# Reading an antibody interface on a TfoX C-terminal domain

An aspartate on a loop of the target draws hydrogen bonds from both the side chains and the backbone of an antibody heavy chain. Nearby, helices present arginines, leucines and a methionine. The target is a TfoX C-terminal domain-containing protein from Alphaproteobacteria, and the binder is an antibody Fv.

Target sequence: MTDAPPQPDSNSLHALPGLGPKTIGWLAEIGVTNADALRALGAVEAYRRLRMTSPQRVSRNALWALHAALLGIPWTSLDAATKASLLAELDPVPQQTLRNQR

Starting design: VH: QVQLVQSGAEVKKPGASVKVSCKASGYTLTYYALHWVRQAPGQGLEWMGRIIPFPGTTKYAPRLQDRVTMTRDTSTSTVYMELSSLRSEDTAVYYCAREKLSSGNSLAYWGQGTTVTVSS VL: DVVMTQSPLSLPVTLGQPASISCKSSQSLLNSDGFNSLNWFQQRPGQSPRRLIYEVSNRDSGVPDRFSGSGSGTDFTLKISRVEAEDVGVYYCMQSLQDVWTFGQGTRLEIK

This is the structural model for those sequences.
């Protein structure tokens, strides 16, 4: 034990809103053990890695939770446009044709 | 656009091995699991297994586990399925198929298929 | 392994009429997040399979809205509200809940 009582750790994953014990445990399995590490990796890349370690356990709700946690909001507050943008980042589709408007 | 282009048809004798390739383009190979599904003539679809290209982790259907090996070459964006000790009932069209992360555990994209014929 | 049972196996349908295909699993497909891992595929003659529906009821991009999926747990249904000539082919359900994925036997849809 240190000489001082434990202080709330603002860099703890537990300090982020909407991350439950399961998701925090899964993040630890991929080496993401604090909020700065999650911020550096980003929600989409973290979700990809979680899927690759255990694709049967991890759903898109985890993606919403990761993104919202980094924003400091409840994941139920994410709007449809934000969810669509996250999904597009997960499965990027190269533009094959552009409109003749340029 | 996502494309899965498979190697050409194969004719093999019983007891031989076959190695089918699936070249992926239009996406980063290591982002998605790739699955193999086969279909014997006039029969339904049979899931054979999948590979997670990084780090190369596999899961195989129990019926085929002793004979199937899936590998990948990330430098050429290609996965391989090798089936050994071929029998006549292995005559089938072999498909590779890719997941799509936004739609959960499913097979969103399919290769064109590779016909493997096992005959004496 | 989870056994997937389709009925009917052969489905002749009059053009423009509805069609319904049943798929039953030997165990529940509901995952811990409340989603059922049930998928539907169409295989037209001479073609690779094509995904129609994922997670019971979500149509894939480019799938006409005359296709709909429903069900939960162990009982699932694919419906075509008005069959068109291009719908001829074999339809498969597939579970993807477990590490080992399994297909139903297929339902051959034909215009009579």
């Amino acid at each position: 034990m240190t000489d001082a009582p434990p202080q709330p750790d603002s860099n703890s994953l537990h300090a982020l809103p909407g991350l439950g014990p399961k998701t925090i445990g899964w993040l630890a399995e991929i080496g993401v053990t604090n909020a700065d590490a999650l911020r550096a990796l980003g929600a989409v890349e973290a979700y990809r890695r979680l899927r690759m370690t255990s694709p049967q356990r991890v759903s898109r709700n985890a993606l919403w939770a990761l993104h919202a946690a980094l924003l400091g909001i409840p994941w139920t507050s994410l709007d449809a446009a934000t969810k669509a943008s996250l999904l597009a980042e997960l499965d990027p589709v190269p533009q094959q044709t552009l409109r003749n408007q340029r | 656009q996502v494309q899965l282009v498979q190697s050409g048809a194969e004719v093999k004798k019983p007891g031989a091995s076959v190695k089918v390739s699936c070249k992926a383009s239009g996406y980063t190979l290591t982002y998605y699991a790739l699955h193999w599904v086969r279909q014997a003539p006039g029969q339904g679809l049979e899931w054979m297994g999948r590979i997670i290209p990084f780090p190369g982790t596999t899961k195989y259907a129990p019926r085929l586990q002793d004979r199937v090996t899936m590998t990948r070459d990330t430098s050429t964006s290609t996965v391989y399925m090798e089936l050994s000790s071929l029998r006549s009932e292995d005559t089938a069209v072999y498909y590779c198929a890719r997941e799509k992360l936004s739609s959960g555990n499913s097979l969103a994209y399919w290769g064109q298929g590779t016909t493997v014929t096992v005959s004496s | 392994d989870v056994v997937m049972t389709q009925s009917p196996l052969s489905l002749p349908v009059t053009l423009g009429q509805p069609a319904s295909i049943s798929c039953k699993s030997s165990q529940s497909l509901l995952n811990s997040d409340g989603f059922n891992s049930l998928n539907w595929f169409q295989q037209r003659p001479g073609q690779s399979p094509r995904r129609l529906i994922y997670e019971v009821s979500n149509r894939d991009s480019g799938v006409p809205d005359r296709f709909s999926g429903s069900g939960s747990g162990t009982d699932f249904t694919l419906k075509i509200s008005r069959v068109e000539a291009e719908d001829v082919g074999v339809y498969y359900c597939m579970q993807s809940l477990q590490d080992v994925w399994t297909f139903g036997q297929g339902t051959r849809l034909e215009i009579k």

All structures and changes in binding here come from computation, not measurement. Residues are numbered sequentially along each chain, without an antibody numbering scheme. Each mutant is made from, and compared with, the working design, meaning the best one so far.

## The heavy-chain loops at target Arg48, Asp91 and Met52

Heavy-chain Tyr31, in CDR-H1, rests against target Arg48. Does Y31F render the binder less effective at binding the target?

Yes, it is predicted to be far less effective. The mutant has no reliable modelled placement, so there are no new contacts to read. Only a hydroxyl is removed, which suggests that a polar group matters here, although the tyrosine's contacts do not show why.

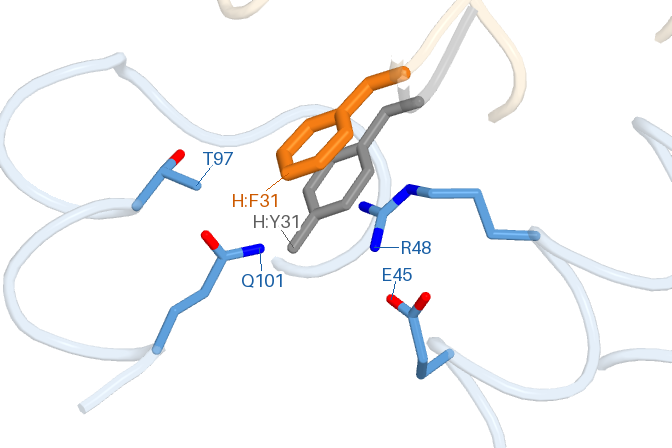
Heavy-chain Y31F near target Glu45 and Arg48, with the old side chain in gray, the new one in orange and target residues in blue. Here and below, any dashes link polar atoms that lie close in one sampled model; a bond that most other predictions lack is treated as absent in the text.

Heavy-chain Lys100, in CDR-H3, lies against target Asp91. Will K100N let the binder engage the target more strongly?

No, about as strongly in the prediction. Asparagine touches Asp91 too, so the lysine's positive charge seems to add little despite the neighboring acid. The working design keeps Lys100.

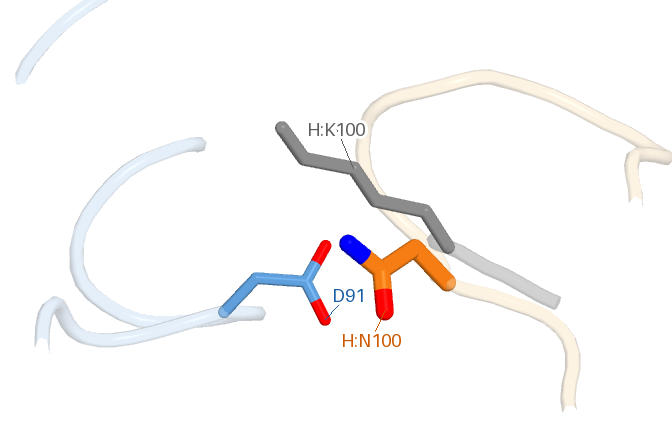
Heavy-chain K100N beside target Asp91.

Heavy-chain Pro55, in CDR-H2, makes no lasting contact with the target. Is P55Y an upgrade?

Yes, a predicted upgrade, and it enters the working design. Tyr55 settles against target Met52, as does the adjacent heavy-chain Phe54. Methionine's flexible, sulfur-bearing side chain suits aromatic rings, and covering it probably accounts for the gain.

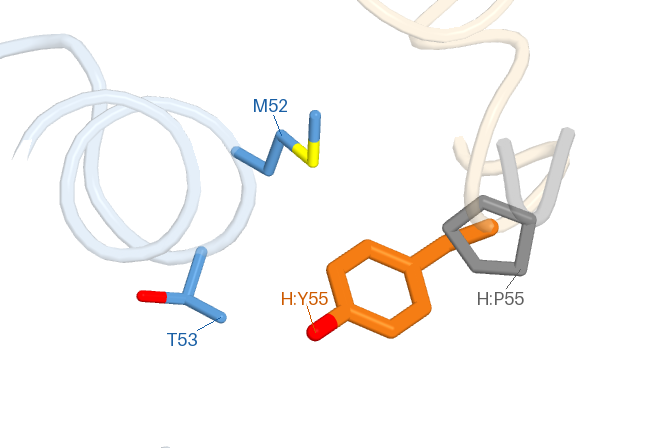
Heavy-chain P55Y with target Met52 and Thr53.

Heavy-chain Tyr31 still leans on target Arg48. True or false: Y31W would cost the binder some of its binding to the target.

False; it gains predicted binding, and Trp31 is carried forward with Tyr55. Tryptophan keeps the Arg48 contact and also reaches target Pro92, while the backbone of light-chain Gln98 gains a hydrogen bond to target Gln56. The larger ring plausibly bridges helix and loop while retaining a polar group, its NH.

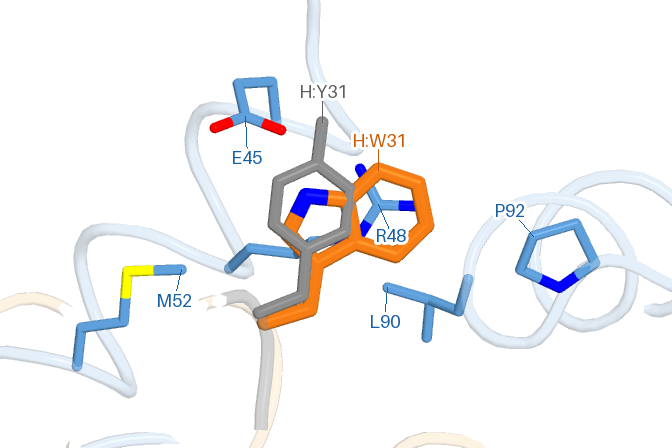
Heavy-chain Y31W among target Arg48, Leu90 and Pro92.

## CDR-H3 between target Arg51 and Asp91

In the working design, heavy-chain Asn105 hydrogen-bonds to target Arg51 and Gln56 and to the backbone of Pro55. Does N105D make the binder less effective?

No; it is computed to be about equally effective. Aspartate forms a salt bridge with Arg51 but gives up the other bonds, and light-chain Phe35 leaves target Ser59. The new charge pair may simply offset those losses. Asn105 stays.

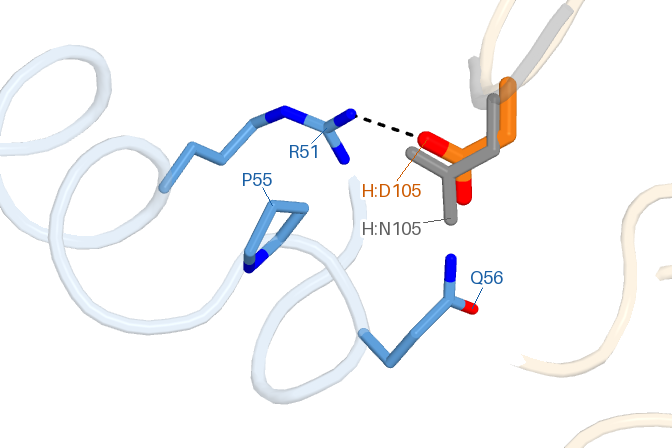
Heavy-chain N105D with target Arg51, Pro55 and Gln56.

Heavy-chain Leu101 nestles against target Arg48 and Leu90, and its backbone hydrogen-bonds to Asp91. Will L101K let the binder engage the target more strongly?

No, far less strongly by prediction, and no dependable bound arrangement emerges. A likely reason is that lysine brings a charge into a spot suited to hydrocarbon, with the positive Arg48 close by.

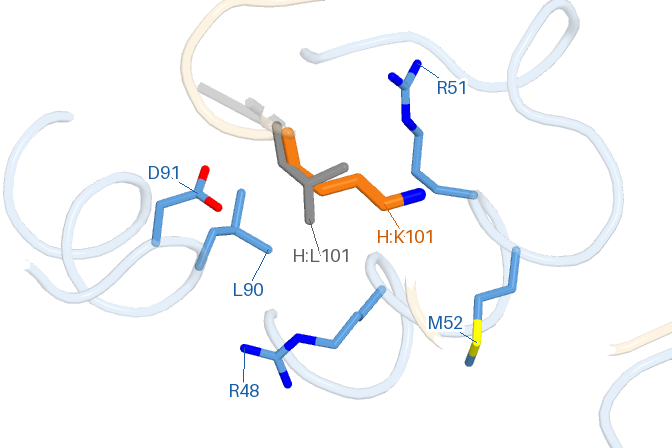
Heavy-chain L101K among target Arg48, Arg51, Leu90 and Asp91.

Heavy-chain Ser102 touches target Leu87, hydrogen-bonds through its backbone to Arg60 and Asp91, and offers its hydroxyl to Asp91. Is S102Y an upgrade?

No, a predicted downgrade. Tyrosine retains only the Leu87 contact and the backbone bond to Asp91. Heavy-chain Glu99 loses its salt bridge to target Arg51, while heavy-chain Ile52 and Asn105 part from target Pro55 and Gln56, respectively. New hydrogen bonds reach the target backbone, from heavy-chain Tyr55 to Arg49 and light-chain Asp33 to Arg60. Such scattered changes suggest that the bulky ring shifts the whole fit.

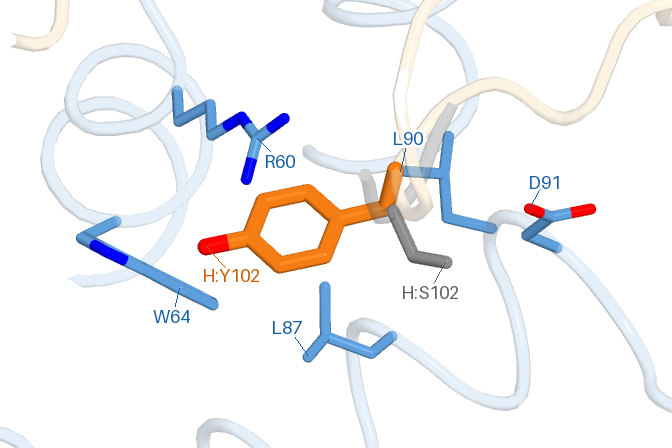
Heavy-chain S102Y with target Arg60, Trp64, Leu87 and Asp91.

## CDR-H2 at target Met52 and Thr53

Heavy-chain Tyr55 covers target Met52 and Thr53 in the working design. True or false: Y55V would cost the binder some of its binding.

True, and the predicted loss is large. Valine only grazes those residues, probably because it is too short to cover them. Heavy-chain Asn105 also loses its bond to target Gln56, and light-chain Phe35 its contact with target Ser59.

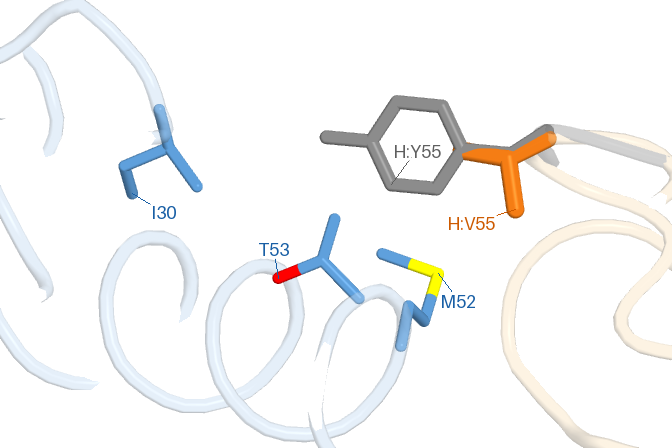
Heavy-chain Y55V near target Ile30, Met52 and Thr53.

## CDR-L2 and CDR-H3 around target Arg60

Light-chain Glu55, in CDR-L2, forms a salt bridge with target Arg60. Does E55Q render the binder less effective?

Yes, far less effective in the model. Glutamine hardly meets Arg60, and light-chain Phe35 slips off target Ser59. Because glutamine is nearly the same size as glutamate, the missing negative charge is the likely cause.

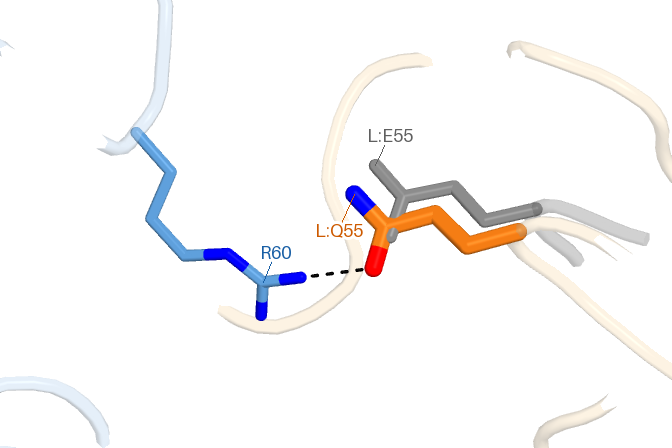
Light-chain E55Q beside target Arg60.

Heavy-chain Ser102 also bonds to target Arg60, alongside its contacts with Leu87 and Asp91. Will S102R let the binder engage the target more strongly?

No, it is expected to engage less strongly. Yet arginine keeps both backbone hydrogen bonds, lies against Leu87 and Asp91, bonds to their backbones and forms a salt bridge with Asp91. These contacts do not explain the result. Confining a long, flexible side chain and stripping away its water may cost more than they return.

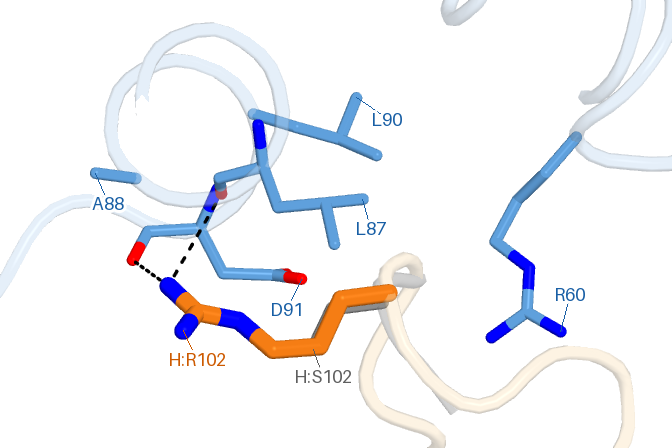
Heavy-chain S102R with target Arg60, Leu87 and Asp91.

A more modest substitution, heavy-chain S102N, puts an amide in place of the hydroxyl that bonds to target Asp91. Is it an upgrade?

No, a computed downgrade. Asparagine touches Leu87 and Asp91 and keeps the backbone bond to Asp91, but the side-chain bond and the bond to target Arg60 disappear. Heavy-chain Tyr32 gains packing against Asp91, whereas heavy-chain Leu101 leaves target Arg48 and light-chain Phe35 leaves target Ser59. Tyrosine, arginine and asparagine are all larger than serine, so space may be the common limit.

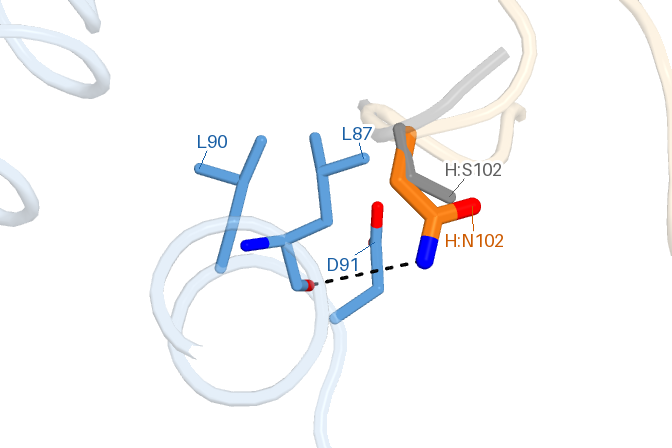
Heavy-chain S102N near target Leu87, Leu90 and Asp91.

Light-chain E55R reverses the charge of the glutamate paired with target Arg60. True or false: this substitution would cost the binder some of its binding.

True, much of the predicted binding is lost. Arg55 puts a positive charge close to Arg60, and light-chain Phe35 loses target Ser59. Heavy-chain Leu101 gains a backbone hydrogen bond to Arg60, and light-chain Asp33 bonds to that arginine's backbone, but these apparently cannot compensate. Together with E55Q, this points to a need for negative charge.

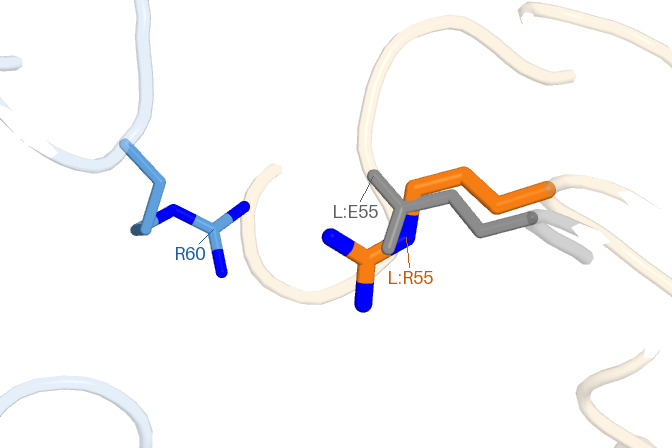
Light-chain E55R beside target Arg60.

## The heavy chain along target Arg48 to Pro55

Heavy-chain Trp31 spans target Arg48 and Pro92. Does W31Q make the binder less effective?

Yes, less effective by prediction. Glutamine holds Arg48 but misses Pro92, and light-chain Phe35 and Gln98 lose their respective contacts with target Ser59 and Gln56. One reading fits every residue tried here: a polar group, which only phenylalanine lacks, helps the binder seat itself, and tryptophan's broad ring adds reach.

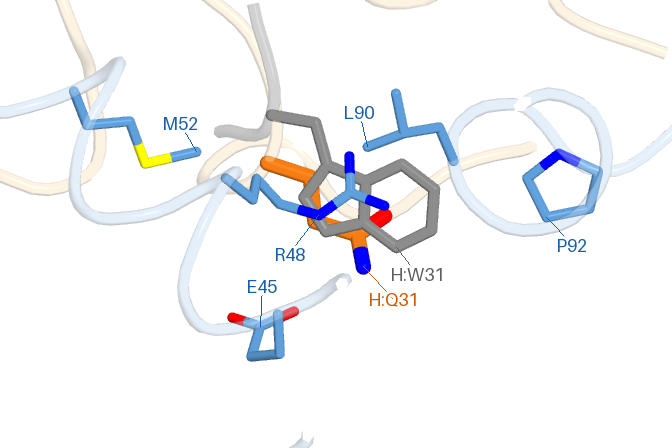
Heavy-chain W31Q among target Glu45, Arg48 and Pro92.

Heavy-chain L101E places an acid where leucine meets target Arg48 and Leu90. Will it let the binder engage the target more strongly?

No, far less strongly in the computation, which yields no trustworthy complex. Nearby arginines might seem to invite glutamate, but both charges fare badly here. The position probably depends on nonpolar packing against Leu90 and the hydrocarbon stem of Arg48.

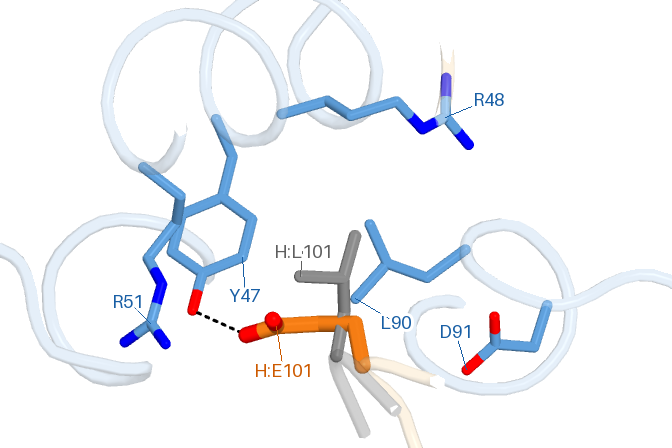
Heavy-chain L101E with target Tyr47, Arg48, Arg51 and Leu90.

Heavy-chain Ala33, in CDR-H1, has no consistent partner on the target. Is A33F an upgrade?

Yes, a modelled upgrade, and Phe33 joins Trp31 and Tyr55 in the working design. Its ring fits against target Arg51, Met52 and Pro55, apparently filling space that alanine leaves empty. Light-chain Asp33 gains a hydrogen bond to target Asn61, and light-chain Asp99 meets target Gln56. These gains seem to outweigh the loss of heavy-chain Ile52's contact with Pro55 and heavy-chain Asn105's bonds to Arg51 and Gln56.

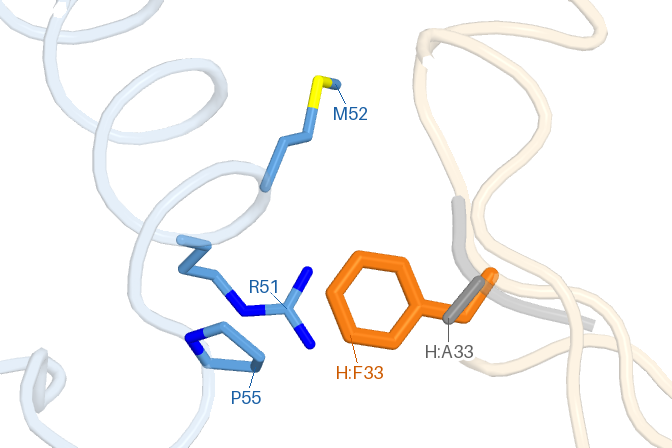
Heavy-chain A33F with target Arg51, Met52 and Pro55.

Heavy-chain Phe33 now sits among target Arg51, Met52 and Pro55. True or false: F33W would cost the binder some of its binding.

True, predicted binding falls sharply. Tryptophan abandons those partners for target Arg57, which also gains a salt bridge with heavy-chain Glu99. Heavy-chain Asn105 bonds to Arg51 and Arg57, but heavy-chain Trp31, Ile52 and Phe54 lose target Pro92, Met52 and Arg49, respectively. The double ring is probably too large for the space and disturbs the surrounding packing.

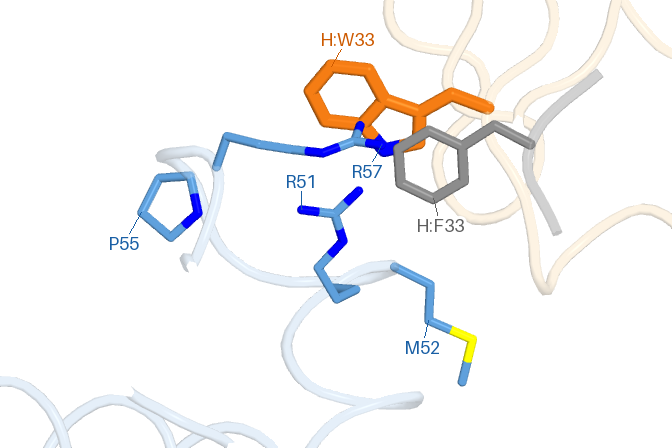
Heavy-chain F33W with target Arg51, Met52, Pro55 and Arg57.

Heavy-chain Tyr55 continues to lie across target Met52 and Thr53. Does Y55Q render the binder less effective?

Yes, it is predicted to be less effective. Glutamine merely brushes both residues, and heavy-chain Phe54 comes away from target Arg49. Proline, valine and glutamine all trail tyrosine, suggesting that this patch needs the reach and flat face of an aromatic ring.

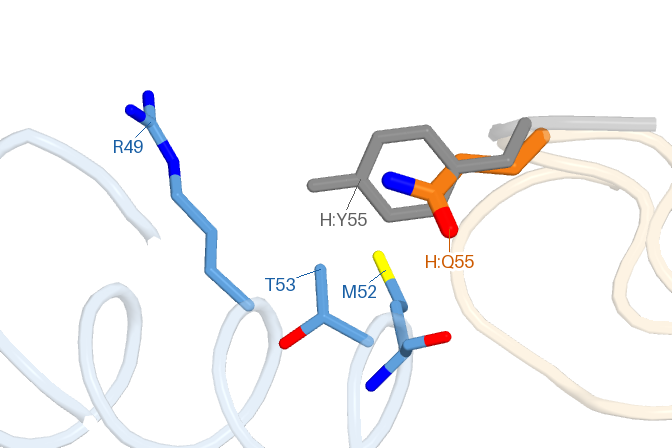
Heavy-chain Y55Q near target Arg49, Met52 and Thr53.

## The whole interface

The best design of the series carries heavy-chain Y31W+A33F+P55Y and an unchanged light chain. Its predicted binding is far better than the starting design's, and its interface is modelled with confidence.

Final design: VH: QVQLVQSGAEVKKPGASVKVSCKASGYTLTWYFLHWVRQAPGQGLEWMGRIIPFYGTTKYAPRLQDRVTMTRDTSTSTVYMELSSLRSEDTAVYYCAREKLSSGNSLAYWGQGTTVTVSS VL: DVVMTQSPLSLPVTLGQPASISCKSSQSLLNSDGFNSLNWFQQRPGQSPRRLIYEVSNRDSGVPDRFSGSGSGTDFTLKISRVEAEDVGVYYCMQSLQDVWTFGQGTRLEIK

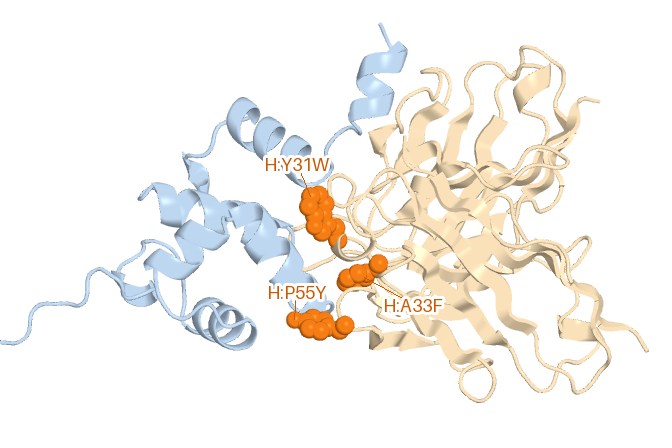
The whole final complex, with the target in pale blue, the binder in pale orange and the side chains that differ from the start as orange spheres.

The predictions favor aromatic rings around the target helix bearing Arg48 and Met52, each sized to its place. On the heavy chain, that means tryptophan at 31 to reach target Pro92, phenylalanine at 33 against target Arg51, Met52 and Pro55, and tyrosine at 55 over Met52 and Thr53. Rings are not interchangeable: phenylalanine at 31 and tryptophan at 33 both sharply reduce predicted binding.

Near target Leu90 and Asp91, they favor nonpolar leucine at heavy-chain 101 and small, hydrogen-bonding serine at 102. Target Arg60 calls for an acid at light-chain 55. Heavy-chain Tyr32 and Glu99 and light-chain Asp33 supply further polar contacts, though no mutant tests them, while heavy-chain K100N and N105D make little predicted difference.

The changes they disfavor are a charge of either sign at heavy-chain 101, extra bulk at 102, loss of the aromatic ring at heavy-chain 31 or 55, and neutralizing or reversing the charge opposite target Arg60.